Substitutions in a minibinder against a Mangrovibacterium outer membrane protein

The target is a Mangrovibacterium outer membrane protein with a beta-barrel domain. Its site consists of loops and neighbouring strand residues, with many acidic and amide side chains and a few hydrophobic ones.

Target sequence: MKQIALLFVAIAFAISAEAQEKNKEFKRSDIEFGLGMTFGADNNLYNNGGIGPYLRFEYRYNLKSIPIDLGFQTARSVLKISSDTDDNNKVDTDFIISNYHFFKKHNFDLYGGIGAGLVDFDYFGGSVRVGAKMVKHLNLTLEYMLLQQEDSHAVIALGFFF

Starting 93-residue minibinder: GEEELREALRELERLPPRDRQLVMAFIDADIAEFEGEKSADPADRFVARLRAKRAMREARRKYRAQGGDVSGISAETRETYLRLRRAVKRYLD

Co-folded model of the target and the binder:
Amino acid sequence: MKQIALLFVAIAFAISAEAQEKNKEFKRSDIEFGLGMTFGADNNLYNNGGIGPYLRFEYRYNLKSIPIDLGFQTARSVLKISSDTDDNNKVDTDFIISNYHFFKKHNFDLYGGIGAGLVDFDYFGGSVRVGAKMVKHLNLTLEYMLLQQEDSHAVIALGFFF
Amino acid sequence: GEEELREALRELERLPPRDRQLVMAFIDADIAEFEGEKSADPADRFVARLRAKRAMREARRKYRAQGGDVSGISAETRETYLRLRRAVKRYLD
Repeated sequence: MKQIALLFVAIAFAISAEAQEKNKEFKRSDIEFGLGMTFGADNNLYNNGGIGPYLRFEYRYNLKSIPIDLGFQTARSVLKISSDTDDNNKVDTDFIISNYHFFKKHNFDLYGGIGAGLVDFDYFGGSVRVGAKMVKHLNLTLEYMLLQQEDSHAVIALGFFF
Repeated sequence: GEEELREALRELERLPPRDRQLVMAFIDADIAEFEGEKSADPADRFVARLRAKRAMREARRKYRAQGGDVSGISAETRETYLRLRRAVKRYLD
């Protein structure tokens, strides 16, 4: 059931992206892959806090009349790198996101935003973020993931979008 | 081996009751995850990992409800857990 639903969402997304690519008005969409690092997670029984890698995918649709985008983020945070690392030190998030662009120039775009959605396919969490889109293809983001206490963490990430 | 497991269990008994309960809940989740990881079906392995993470979150919630501070868990408790986890994994292999 869940895999079938995800397949339908992925197909709908792919169709929308191709239609937007053929229509110049739909160039207002961003498709982004990003990587970075996590930090600031609290200690718990199986790790002692630390720094870890971070990976994300974002789709964002820019509204025409107001400086807001709406989108979807799927991400994986590794809260600590360890040779004994297992899946318990990783957190997967699937969030609906929205960003407000409060400063925008030709090659430079500053925003603040929020996200909310599923954490590890189990519970709801949220995020807050600030970022800068630069030279039309780079997105530097600082994000705080508001999860259950021990899993909450900060992210700094650099994304490539097109 | 069995001797390593017995020593780790003795260390576990010396912990405060609240910490002992947390460690035991984590070990139970680890055992279930280790058994699920033996499945040839990738979906079964994925589900086993998610179930273990959920069980550990529940154990942390219970520890906090009893007045425990998860971020302030002592080094002794953490070391006891890690030793016991290692001993259990080796015993089950």

All structures and binding effects described here are computed, and none is measured. Each round makes substitutions in the parent, the best binder so far, and the contact partners named for a binder residue always belong to the target.

Round 1. What is the binding verdict on E33A+R49Q+R57A?

Result: Very unfavorable, with far weaker predicted binding. In the parent, Arg57 on helix 3 forms salt bridges with target Asp120 and Asp122 and lies against Tyr123. Binder Arg49 has no steady partner, and Glu33 on helix 2 sits near the like-charged target Asp87. The variant cannot be placed reliably, but losing Arg57 seems the likeliest cause.

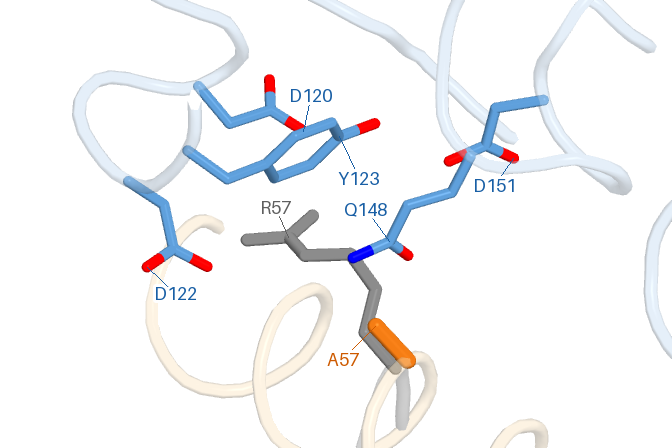
R57A is shown with the old side chain gray, the new one orange, and target residues including Asp120, Asp122 and Tyr123 blue. Only one of the repeated predictions is pictured each time, with dashes for its possible hydrogen bonds; the description keeps to bonds found in a majority of the models.

Round 2. Is binding impaired by L50V+M56F+R60Q?

Result: No, predicted binding is preserved, and the parent stays. On helix 3, the smaller Val50 only grazes target Phe121, while Phe56 keeps methionine's contact with Tyr46 but not Asn88. Gln60 gives up a hydrogen bond to Tyr46 and salt bridges to Glu150 and Asp151. Binder Arg57 picks up Asp151, which may compensate.

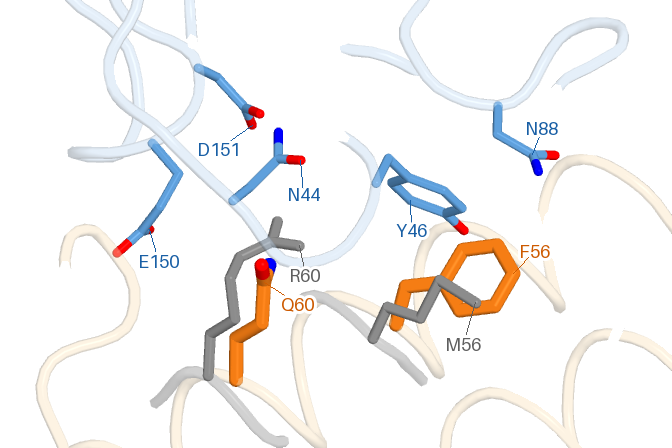
R60Q and M56F are shown with target Tyr46, Asn88, Glu150 and Asp151.

Round 3. How does the R49H+R78K variant bind compared with the parent?

Result: It is predicted to bind more tightly and becomes the parent. His49 on helix 3 rests against target Lys90 and hydrogen-bonds to its backbone, where arginine had no lasting contact. On helix 4, Arg78 leaned on Asn48, whereas Lys78 hydrogen-bonds to Asn43 and the backbone of Asn44 and Asn47. Its compact charged tip may fit this loop better, though either substitution could supply the gain.

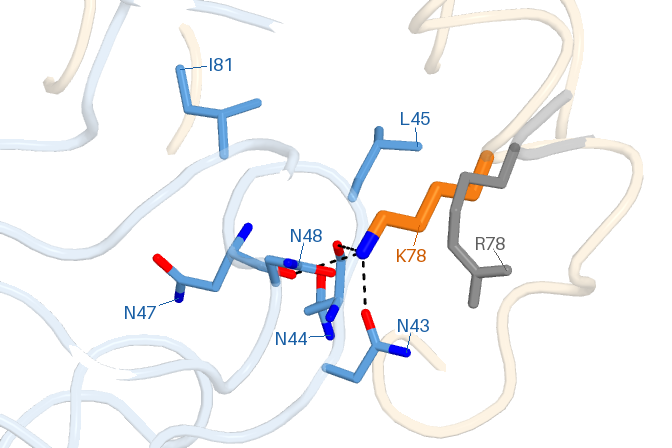
R78K is shown with target Asn43, Asn44, Leu45, Asn47 and Asn48.

Round 4. What is the verdict on L22H+E37K+K53R?

Result: Favorable, with stronger predicted binding, so all three carry forward. On helix 2, His22 touches target Leu45 as leucine did, and Lys37 forms a salt bridge with Asp87 where glutamate had no steady partner. On helix 3, Arg53 keeps lysine's links to Asp120, Asp151 and the Lys90 backbone, trades a hydrogen bond to Asn89 for one to the Asn88 backbone, and adds packing. Better charge matching and arginine's broader end plausibly both help.

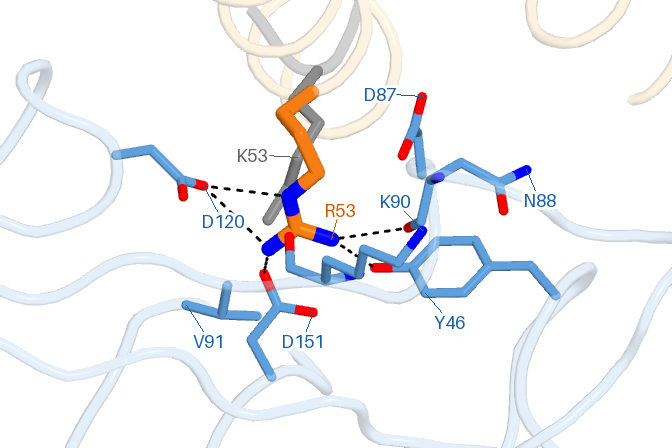
K53R is shown with target Asn88, Lys90, Asp120 and Asp151.

Round 5. Does R61A+V70P impair binding?

Result: No, modelled binding is about the same, and the parent is kept. Position 61 on helix 3 only brushes target Gln149 as either arginine or alanine. In the binder's loop, Pro70 retains valine's contact with Glu150 but loses Asn44, suggesting some tolerance here.

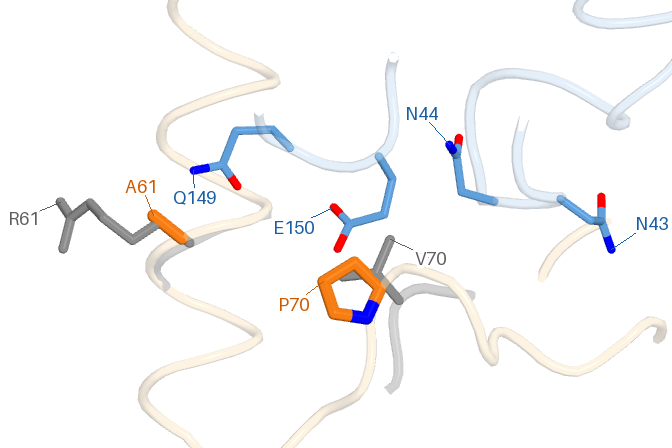
V70P and R61A are shown with target Asn44, Gln149 and Glu150.

Round 6. How does E33G+R57E+R60L compare with the parent in binding?

Result: It is predicted to bind far more weakly. The parent's Arg57 pairs with target Asp120 and Asp122, and its Arg60 with Glu150 and Asp151. No dependable complex emerges for the variant. Reversing one charge and removing the other probably outweighs any relief from taking binder Glu33 away from target Asp87.

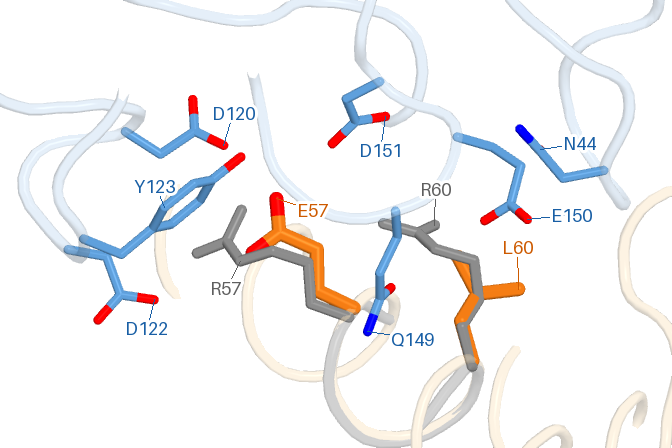
R57E and R60L are laid onto the parent's pose beside target Asp120, Asp122, Glu150 and Asp151.

Round 7. What is the binding verdict on R53T+Y81W+R85F?

Result: Strongly unfavorable, with much weaker computed binding. Threonine is short and neutral, so it is unlikely to replace Arg53's salt bridges to target Asp120 and Asp151. On the parent's helix 4, Tyr81 sits against Leu45, while Arg85 only skims Asp84, Asp86 and Asn88. The variant's placement is uncertain, and the three effects cannot be separated.

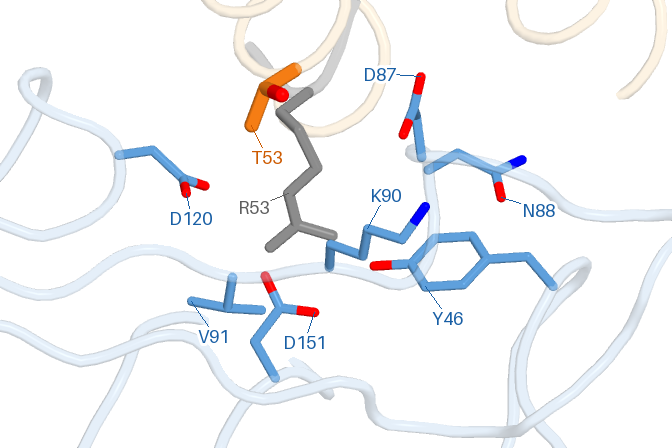
R53T is laid onto the parent's pose beside target Asn88, Lys90, Asp120 and Asp151.

Round 8. Is binding impaired by R57E+R64F?

Result: Yes, the predicted impairment is severe. Besides Arg57's aspartate pairings, the variant removes Arg64 from helix 3, where it touches target Gln149 and pairs with Glu150. No convincing bound arrangement is found, possibly because Glu57 would face the negative charges of target Asp120 and Asp122.

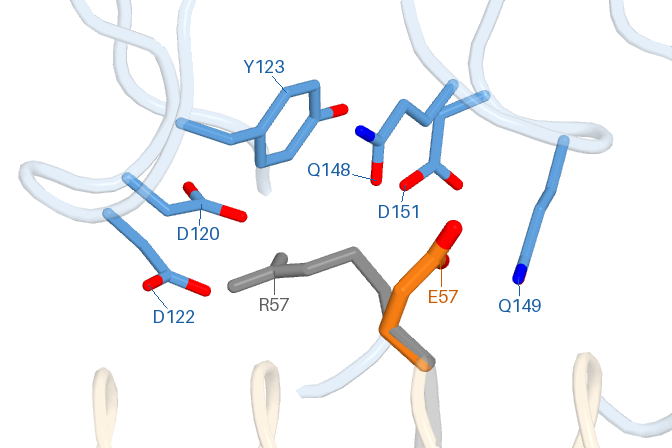
R57E is laid onto the parent's pose beside target Asp120, Asp122 and Tyr123.

Round 9. How does R54Y+R57Y+G72N bind relative to the parent?

Result: It is expected to bind far more weakly. The parent's Arg54 and Arg57 both pair with target Asp122 from helix 3, while its loop residue Gly72 hardly reaches Asn43. The new contacts cannot be established, but tyrosine's ring presumably cannot make up for the missing positive charges.

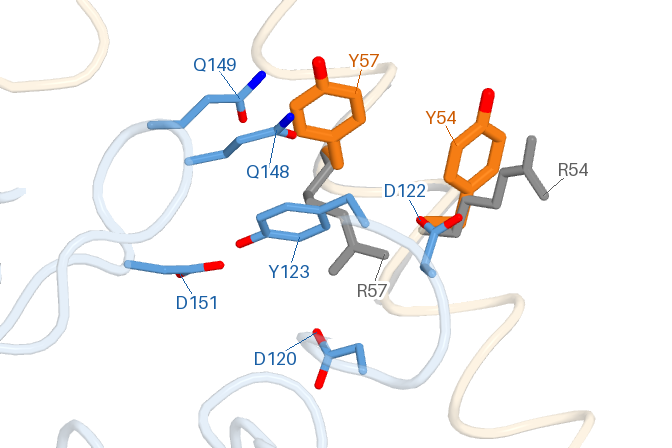
R57Y and R54Y are laid onto the parent's pose beside target Asp120, Asp122 and Tyr123.

Round 10. What is the verdict on F26Y+M56D+S71K?

Result: Favorable, with stronger modelled binding, and this variant becomes the parent. Tyr26 on helix 2 lies against target Leu45 and Tyr46, as phenylalanine did. Asp56 touches Tyr46, whereas methionine touched Asn88. In the binder's loop, Lys71 keeps serine's backbone hydrogen bond to Asn43 and adds a salt bridge to Asp42 and contact with Glu150. That charge pair is a plausible contributor, though it is not tested alone.

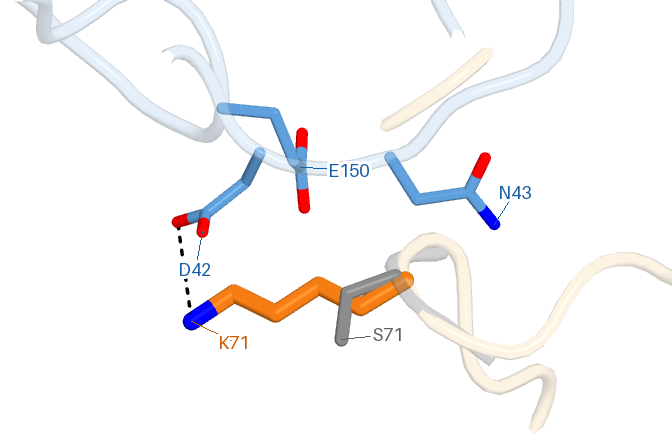
S71K is shown with target Asp42, Asn43 and Glu150.

Round 11. Does R60T+V70P impair binding?

Result: Yes, predicted binding is weaker. Thr60 scarcely reaches target Glu150, losing arginine's salt bridges to it and Asp151, and Pro70 again loses Asn44. Since V70P is tolerated in round 5, R60T is the likelier cause. Round 2 tolerates glutamine there, however, so the cost of losing Arg60 seems to depend on the replacement and its surroundings.

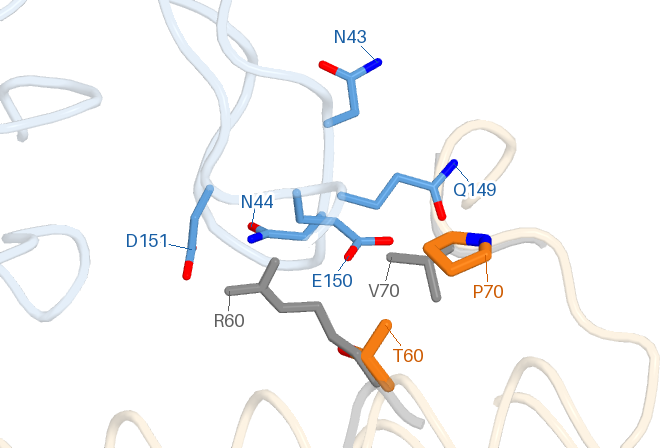
R60T and V70P are shown with target Asn44, Gln149, Glu150 and Asp151.

Round 12. How does the H49R+K71I+I73V variant bind compared with the parent?

Result: It is predicted to bind much more weakly. Ile71 loses lysine's salt bridge to target Asp42, and loop positions 71 and 73 both lose backbone hydrogen bonds to Asn43, although Val73 still touches Leu45. Arg49 keeps histidine's contact with Lys90 and gains a salt bridge to Asp92, but approaches the target's positive Arg76. A loosened loop and charge repulsion may both contribute.

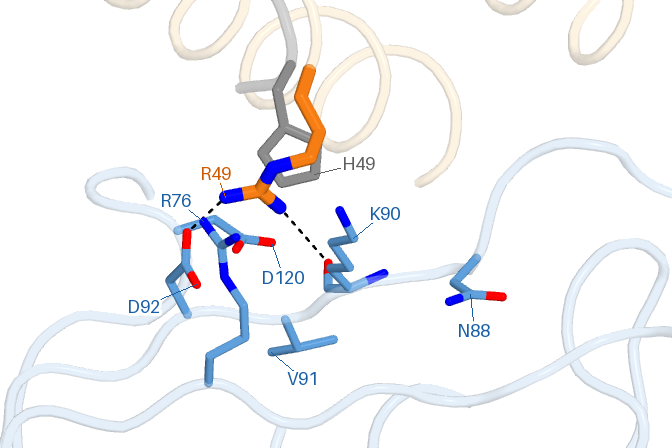
H49R is shown with target Arg76, Lys90 and Asp92.

Round 13. What is the binding verdict on R57Q+R64Y+G72A?

Result: Very unfavorable, with far weaker expected binding. Neutral residues replace the arginines that pair with target Asp120, Asp122 and Glu150, and alanine replaces a glycine in marginal contact with Asn43. The variant has no trustworthy position on the target, which suggests that polar side chains without charge are insufficient here.

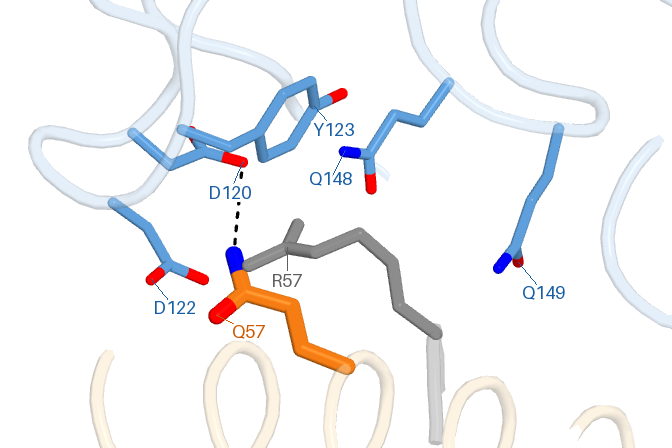
R57Q is shown with target Asp120, Asp122, Tyr123 and Gln149.

Round 14. Is binding impaired by Y26W+R53T+R60Y?

Result: Yes, computed binding is greatly impaired. Removing binder Arg53 and Arg60 takes away salt bridges to target Asp120, Glu150 and Asp151, and tryptophan adds bulk where Tyr26 meets Leu45 and Tyr46. Charge loss is a reasonable explanation, but without a reliable model of the complex, crowding remains possible too.

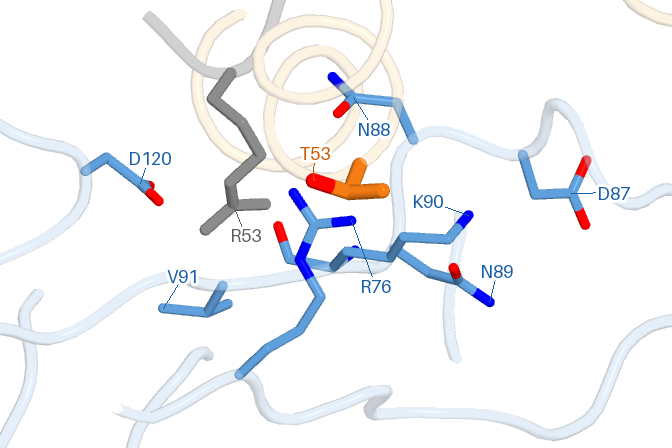
R53T is laid onto the parent's pose beside target Asn88, Lys90 and Asp120.

Round 15. How does D30S+R60E+I73L bind relative to the parent?

Result: It is predicted to bind far more weakly. Glu60 hydrogen-bonds to target Asn44 but replaces arginine's salt bridges with a like charge beside Glu150. Ser30 on helix 2 loses aspartate's hydrogen bond to Tyr46, and Leu73 keeps Leu45 but loses the backbone bond to Asn43. Repulsion probably compounds these losses.

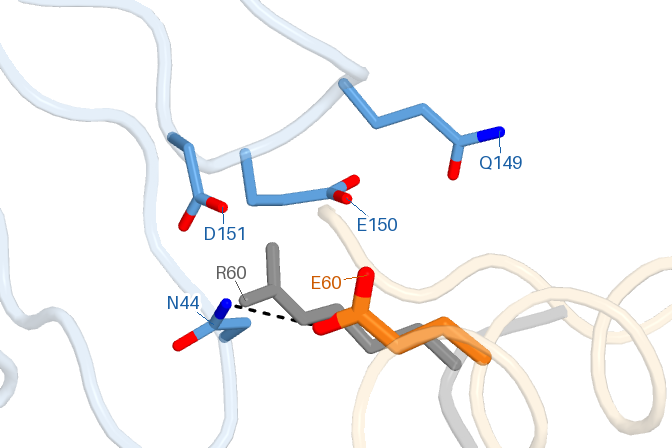
R60E is shown with target Asn44, Gln149, Glu150 and Asp151.

The best design overall comes from round 10 and carries L22H+F26Y+E37K+R49H+K53R+M56D+S71K+R78K. Its interface is modelled with confidence, and its predicted binding is far better than the starting design's.

Final sequence: GEEELREALRELERLPPRDRQHVMAYIDADIAEFEGKKSADPADRFVAHLRARRADREARRKYRAQGGDVKGISAETKETYLRLRRAVKRYLD

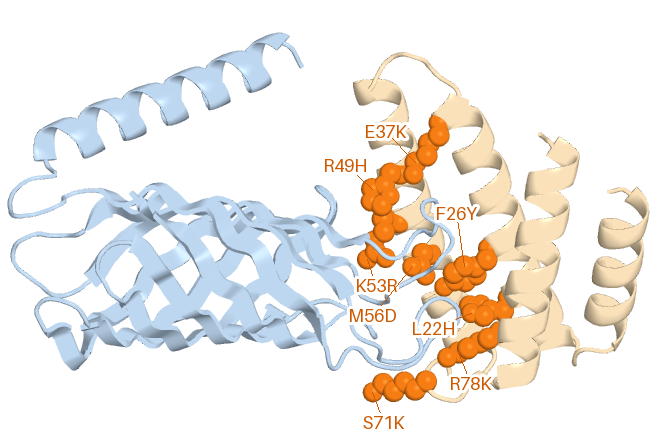
The whole final complex is shown with the target pale blue, the binder pale orange, and side chains that differ from the start as orange spheres.

The predictions favor a positive face on binder helix 3, with arginines at 53, 54, 57, 60 and 64 meeting target Asp120, Asp122, Glu150 and Asp151. Every variant that replaces Arg57 or puts threonine at 53 fares far worse, though always alongside other substitutions.

They also favor a close fit around the target loop from Asp42 to Asn48. Binder Tyr26, Ile73 and Tyr81 supply aromatic or aliphatic surface around target Leu45 and Tyr46, while binder Asp30, Lys71 and Lys78 supply hydrogen bonds and charge pairing. Histidine at binder position 49 appears to suit the basic patch at target Arg76 and Lys90. The changes to avoid, by these predictions, are acidic residues at 57 or 60, stripping several salt-bridging arginines from helix 3, and loop substitutions that give up the bonds to target Asp42 and Asn43.